User: An arginine juts from a helix of arsenate reductase from Pedobacter miscanthi, and a nanobody is modelled against it. How do they meet?

Target sequence: MFQTLNSIIEIKKNMKVFGMTTCVRTQKALEWFRHHEVAFVFHDIRKWGLSEHQIRDWDCKVGYRQFLNTHIQTWKNLYPKERAMTEHKEFALSLMHQKLALIKRPVIESNEVLMFGFDEQRYTAQFLKEESHNLNPSI

Starting nanobody: QVQLQESGGGLVQPGGSLRLSCAASGSISTIVNTGWYRQPPGKQREWVATISFASETVYADSVKGRFAISRDNAKNTVYLQMNDLKPEDTAVYYCNADIIYGESWGQGTQVTVSS

Predicted complex (target, then binder):
Amino acid sequence: MFQTLNSIIEIKKNMKVFGMTTCVRTQKALEWFRHHEVAFVFHDIRKWGLSEHQIRDWDCKVGYRQFLNTHIQTWKNLYPKERAMTEHKEFALSLMHQKLALIKRPVIESNEVLMFGFDEQRYTAQFLKEESHNLNPSI
Amino acid sequence: QVQLQESGGGLVQPGGSLRLSCAASGSISTIVNTGWYRQPPGKQREWVATISFASETVYADSVKGRFAISRDNAKNTVYLQMNDLKPEDTAVYYCNADIIYGESWGQGTQVTVSS
């Protein structure tokens, strides 16, 4: 007995790339994924923003210190008191929501992956190895 | 350097259909998203639909079930099929591409839904 096409869920990696096309590290990641034919949907955070829920979800998974970028001009332009207050999680998360530039870019997110920044060695290990479970749908 | 040219706009009665086209030329391999935006009279430009280079599609809630975005890679063209058009769909429709190094916009095509 044949199942209808409506009952078949197409299995995809469902990868999102969050970033800005003016960001060099985002550009490198997009080039890498395009070159290696890794499928993704690009989320331009200047156009779409990010919700507090999304930022808190990342914090729950890896801790906000993994994605707070303290090496950019936006960080250096903060008042010293503001920088010190980022030792407190709730302040840091709120600040990143207000100033999205403080989030390390790009963010690579799928069901199996959450990575921050461009790292060709990590990308190679993660995305160019044999895909033994791509056909297992998530319900 | 990506150039976008829209076509297919016009005047249509409520309940009618139109198909917009967005032909891309130049550095096509740098495109990561192509999408449609619209600017209703006196309002801000708003997003309508996006298709990724891998053909994944996303729609604004206001157009789901009525609009369909698709792509013909041989022609480097993205289409927006607009069905069951309503007066509120009246706008200038713009094609946009997110490219690796920035973005590109078309010049827009007018869609008017009026009895």

Reply: That arginine is the target's Arg34, which hydrogen-bonds to the CDR1 backbone. Nanobody Val32 lies against it and against target Phe40 and Phe42. CDR2 covers the target's Ala39 to Val41, while CDR3 forms salt bridges with its Lys47. Numbering is sequential along each chain, not by an antibody scheme. Every structure and outcome here is computed, with nothing measured.

User: With that design as the baseline, what does serine 52 to asparagine do in CDR2?

Reply: It is predicted to weaken binding. Ser52 only grazes the target's Phe40 and Val41, whereas asparagine hydrogen-bonds to the Phe40 backbone. The contacts leave the loss unexplained, and serine stays.

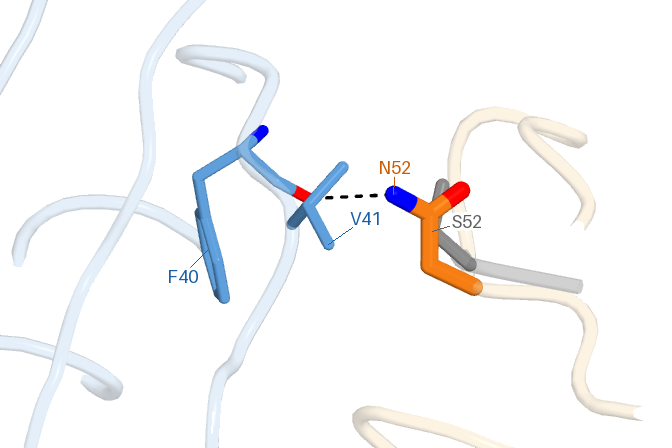
Serine 52 to asparagine near Phe40 and Val41, with the old side chain gray, the new one orange and target residues blue. Throughout, dashed lines are the polar contacts of just the one model drawn; the text goes by what most predictions agree on, which may be fewer bonds.

User: What about tyrosine 101 to arginine with glycine 102 to leucine, in CDR3?

Reply: The calculation strongly disfavors the pair. Tyr101 rests on the target's Gln27 and Glu31 and hydrogen-bonds to the latter, while the Gly102 backbone bonds to target Thr21. The mutant cannot be placed reliably. Losing the ring or glycine's flexibility could be responsible, and neither mutation is kept.

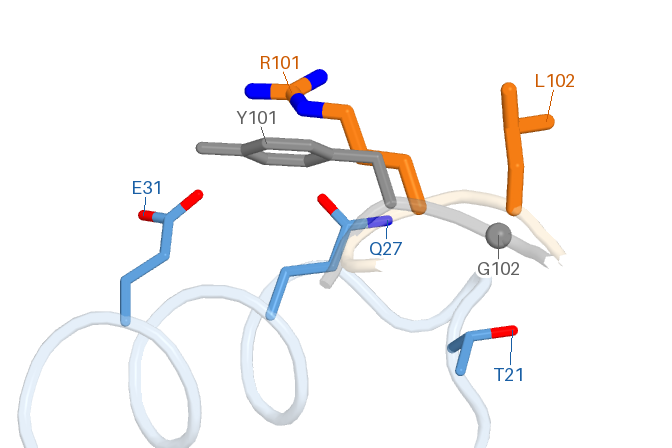
Tyrosine 101 to arginine and glycine 102 to leucine, with target Thr21, Gln27 and Glu31.

User: And valine 32 to isoleucine in CDR1, with aspartate 98 to glutamate in CDR3?

Reply: Together they are expected to hurt, so the baseline stands. Isoleucine touches the same residues as valine. Glutamate keeps the salt bridge to target Lys47 and stays near the like-charged Asp44, but leaves Phe42. That lost packing may matter, even though the nanobody's Tyr37 gains a hydrogen bond to Lys47.

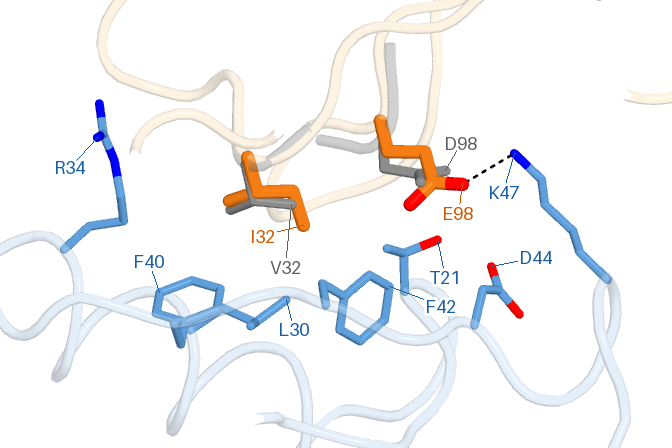
Valine 32 to isoleucine and aspartate 98 to glutamate, with target Arg34, Phe42, Asp44 and Lys47.

User: How does phenylalanine 53 to tryptophan fare in CDR2?

Reply: It is predicted to strengthen binding and joins the baseline. Phenylalanine touches the target's Arg34 and Phe40. Tryptophan also reaches Glu37, Val38 and Ala39, and hydrogen-bonds to the Phe40 backbone. Its larger ring system probably covers this loop more fully.

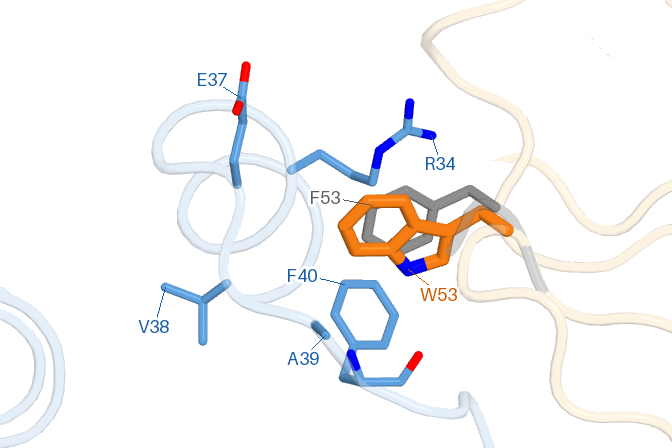
Phenylalanine 53 to tryptophan beside target Arg34 and the stretch from Glu37 to Phe40.

User: What follows from glutamate 56 to glutamine with valine 58 to isoleucine, also in CDR2?

Reply: These are predicted to stabilize the complex, and both are carried forward. Glutamine keeps glutamate's contact with target Val41 and adds hydrogen bonds to the backbone of Lys13 and Phe40. Unlike a carboxylate, its amide can donate to backbone carbonyls. Ile58 reaches Val41, where valine has no lasting contact. Either mutation could supply the gain.

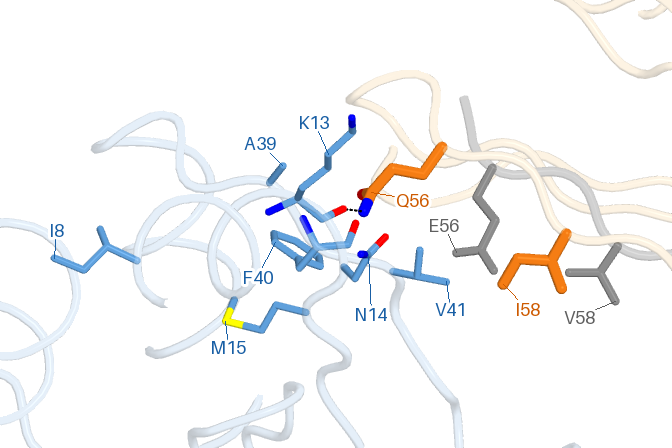
Glutamate 56 to glutamine and valine 58 to isoleucine, with target Lys13, Phe40 and Val41.

User: Suppose the trial is threonine 30 to aspartate in CDR1, with aspartate 98 to asparagine?

Reply: Predicted binding weakens sharply, and both are dropped. Either residue at 30 only brushes target Arg34. Asn98 stays on target Phe42 and hydrogen-bonds to Asp44, but gives up the Lys47 salt bridge, while nanobody Glu103 now sits near Asp44, acid beside acid. The lost charge pair is a plausible cause, though Asp30 may contribute.

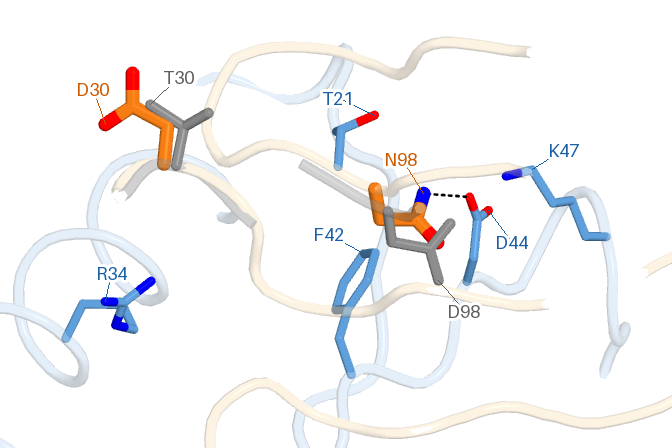
Threonine 30 to aspartate and aspartate 98 to asparagine, with target Arg34, Asp44 and Lys47.

User: What of threonine 57 to glutamine in CDR2, with isoleucine 99 to threonine in CDR3?

Reply: The calculation favors this pair, which enters the baseline. Neither residue at 57 holds a contact with the target, and both at 99 just skim its Thr21. The contacts offer no reason for the gain.

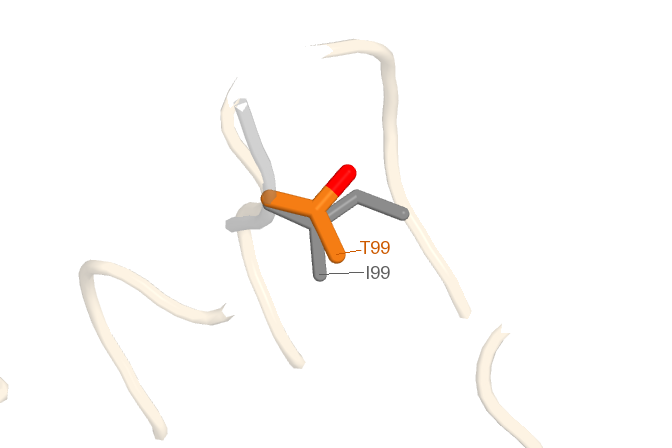
Isoleucine 99 to threonine, with no target residue near enough to draw.

User: Does alanine 54 to leucine change anything in CDR2?

Reply: It is predicted to diminish binding, so alanine remains. Both sit on target Ala39, but with leucine the neighboring Trp53 loses its hold on the target's Val38 and Ala39. Nanobody Asn33 picks up contact with target Phe42, apparently too little to compensate.

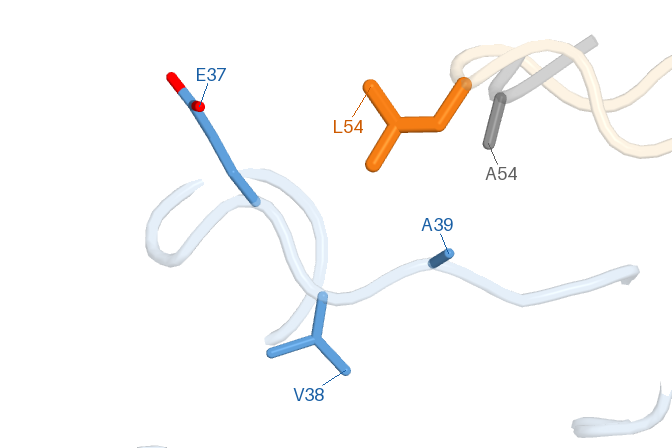
Alanine 54 to leucine beside target Glu37, Val38 and Ala39.

User: And alanine 54 to leucine combined with glutamine 56 to glutamate?

Reply: The combination is expected to hurt and is set aside. Leucine adds contact with target Phe40, but glutamate loses the bond to the Lys13 backbone and hardly meets Val41. Nanobody Trp53 gains a Phe40 backbone bond yet leaves Glu37, and Val32 leaves Arg34. Since leucine is disfavored alone, glutamate's share is unclear.

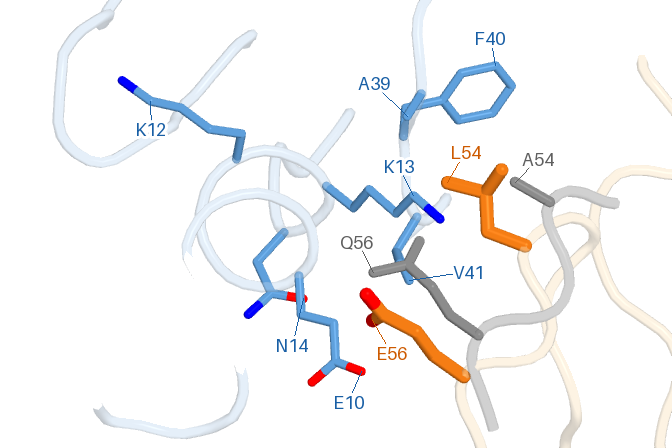
Alanine 54 to leucine and glutamine 56 to glutamate, with target Lys13, Ala39, Phe40 and Val41.

User: How about valine 32 to leucine with glutamine 56 to leucine?

Reply: They are predicted to destabilize the complex, leaving the baseline unchanged. Leu32 adds target Leu30 to valine's partners. Leu56 touches target Ile9, Ile11 and Val41 but cannot make glutamine's bond to Lys13. The extra hydrophobic contact may not repay that loss.

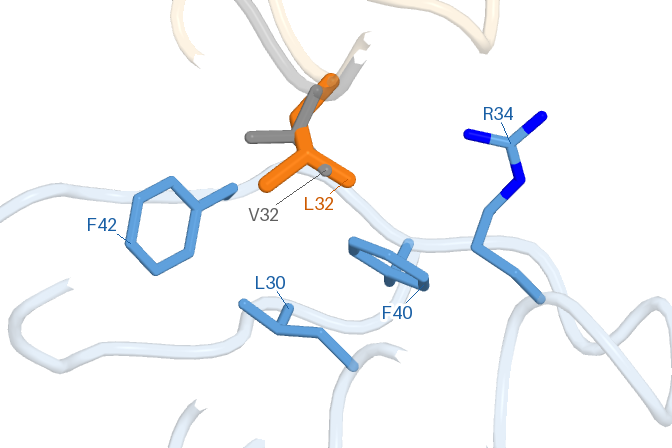
Valine 32 to leucine among target Leu30, Arg34, Phe40 and Phe42.

User: What happens with isoleucine 31 to valine in CDR1 and tyrosine 101 to tryptophan?

Reply: The calculation disfavors them, and neither is retained. Position 31 bonds to target Arg34 through its backbone either way. Tryptophan still lies on target Gln27 and Glu31 but loses the hydrogen bond to Glu31, which suggests that tyrosine's hydroxyl is useful.

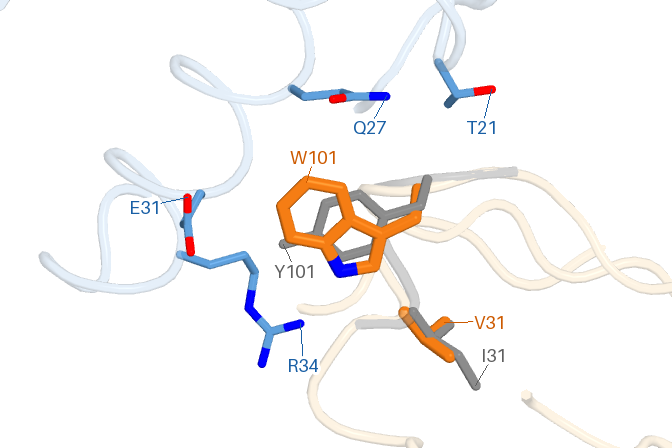
Isoleucine 31 to valine and tyrosine 101 to tryptophan, with target Gln27, Glu31 and Arg34.

User: And tryptophan 53 to tyrosine, with asparagine 96 to serine in CDR3?

Reply: This trial is predicted to weaken binding, so the baseline holds. The smaller ring no longer reaches the target's Glu37 and Val38, and the shorter serine loses the hydrogen bond to Lys47. Nanobody Gln56 also lets go of target Lys13. Any of these losses could count.

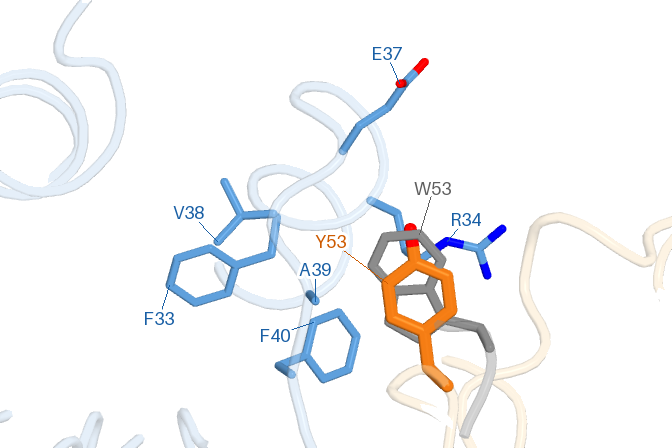
Tryptophan 53 to tyrosine near target Arg34, Glu37, Val38 and Phe40.

User: What does valine 32 to isoleucine do by itself?

Reply: It is expected to hurt, and valine stays. Isoleucine keeps target Arg34, Phe40 and Phe42 and adds Leu30, but the bond from nanobody Gln56 to Lys13 disappears. Valine may already fill this space well.

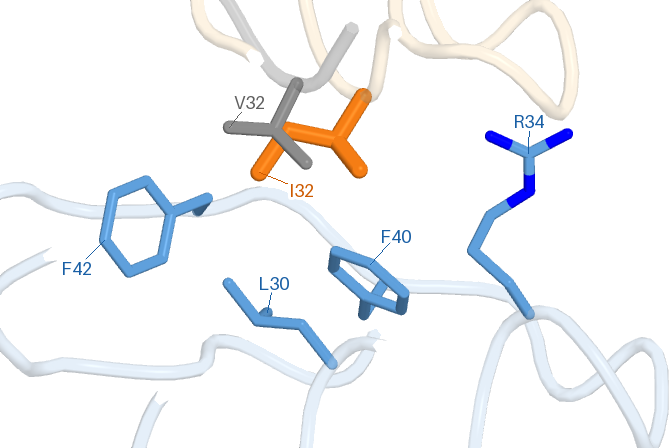
Valine 32 to isoleucine among target Leu30, Arg34, Phe40 and Phe42.

User: What about alanine 54 to leucine with serine 55 to glycine?

Reply: Binding is predicted to diminish, and the pair is discarded. Position 54 still touches target Ala39, position 55 has no stable partner either way, and Gln56 loses its bond to target Lys13. Any flexibility from glycine does not appear to rescue leucine.

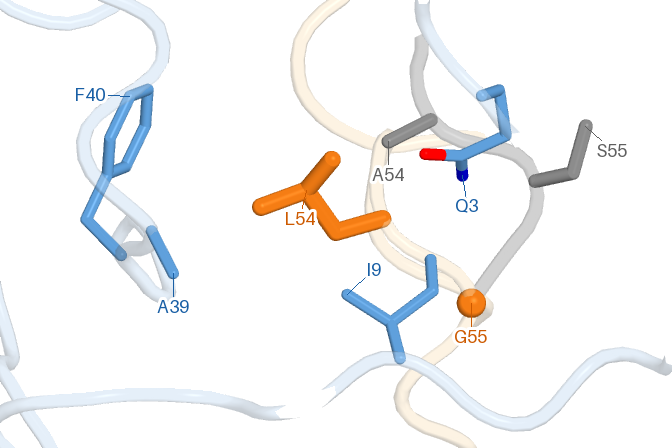
Alanine 54 to leucine and serine 55 to glycine, with target Ala39 and Phe40.

User: And serine 29 to arginine in CDR1, with valine 32 to isoleucine?

Reply: These are disfavored by the calculation and left out. Arg29 makes only the backbone bond to target Arg34 that serine makes, and Ile32 again adds Leu30. Isoleucine is disfavored alone, so arginine's own effect is uncertain.

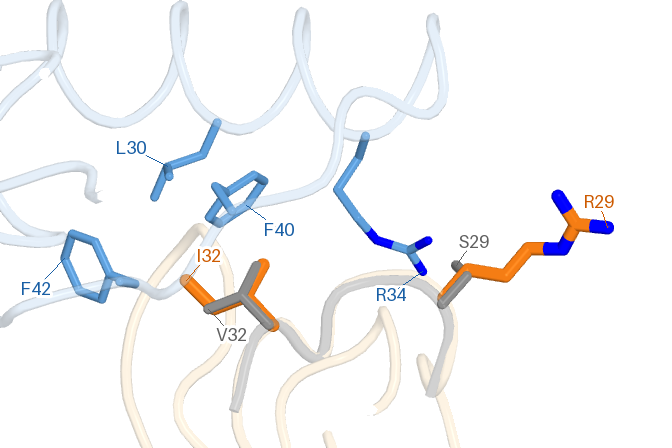
Serine 29 to arginine and valine 32 to isoleucine, with target Leu30, Arg34 and Phe40.

User: How do glutamine 56 to asparagine and threonine 99 to isoleucine compare with the baseline?

Reply: They are predicted to destabilize the complex and are not adopted. Asparagine keeps target Val41 but, one carbon shorter, seems unable to reach the Lys13 backbone. Position 99 still only skims Thr21, though undoing that earlier mutation may also cost something.

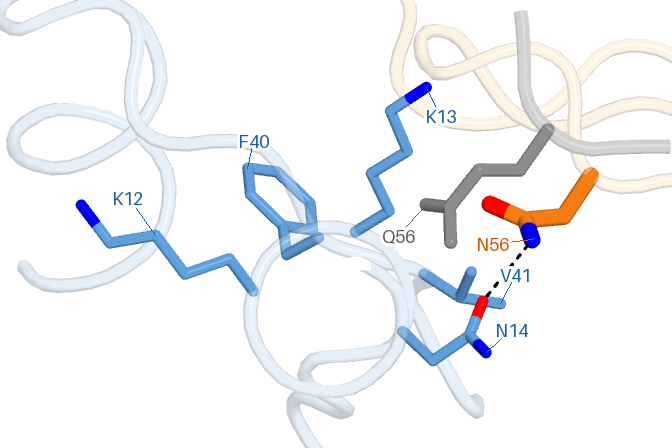
Glutamine 56 to asparagine near target Lys13, Phe40 and Val41.

User: Which design is best overall?

Reply: The baseline with Trp53, Gln56, Gln57, Ile58 and Thr99. It is predicted to bind far more strongly than the start, with a confidently modelled interface.

Final nanobody: QVQLQESGGGLVQPGGSLRLSCAASGSISTIVNTGWYRQPPGKQREWVATISWASQQIYADSVKGRFAISRDNAKNTVYLQMNDLKPEDTAVYYCNADTIYGESWGQGTQVTVSS

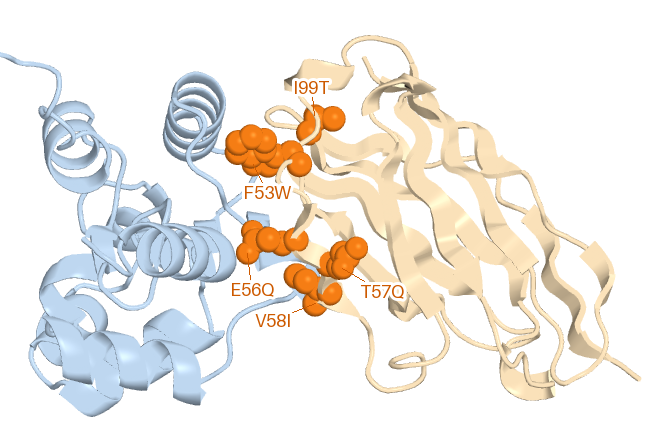
The final complex, target pale blue and nanobody pale orange, with side chains that differ from the start as orange spheres.

User: What does this target want from a binder?

Reply: The predictions favor a broad aromatic at nanobody position 53, spanning the target's Arg34 and Glu37 to Phe40, with compact Val32 and Ala54 nearby. They favor a long neutral amide at 56 reaching the target's Lys13 backbone, along with Ile58 on Val41. In CDR3, they favor keeping Asn96, Asp98 and Glu103 around target Lys47, and Tyr101 bonded to target Glu31, though the evidence there comes from paired mutations.

They argue against more bulk at 32 or 54, and the largest predicted losses come with pairs that remove the charge at 98 or replace Tyr101 and Gly102. An added contact is not enough by itself, especially when an existing one is lost.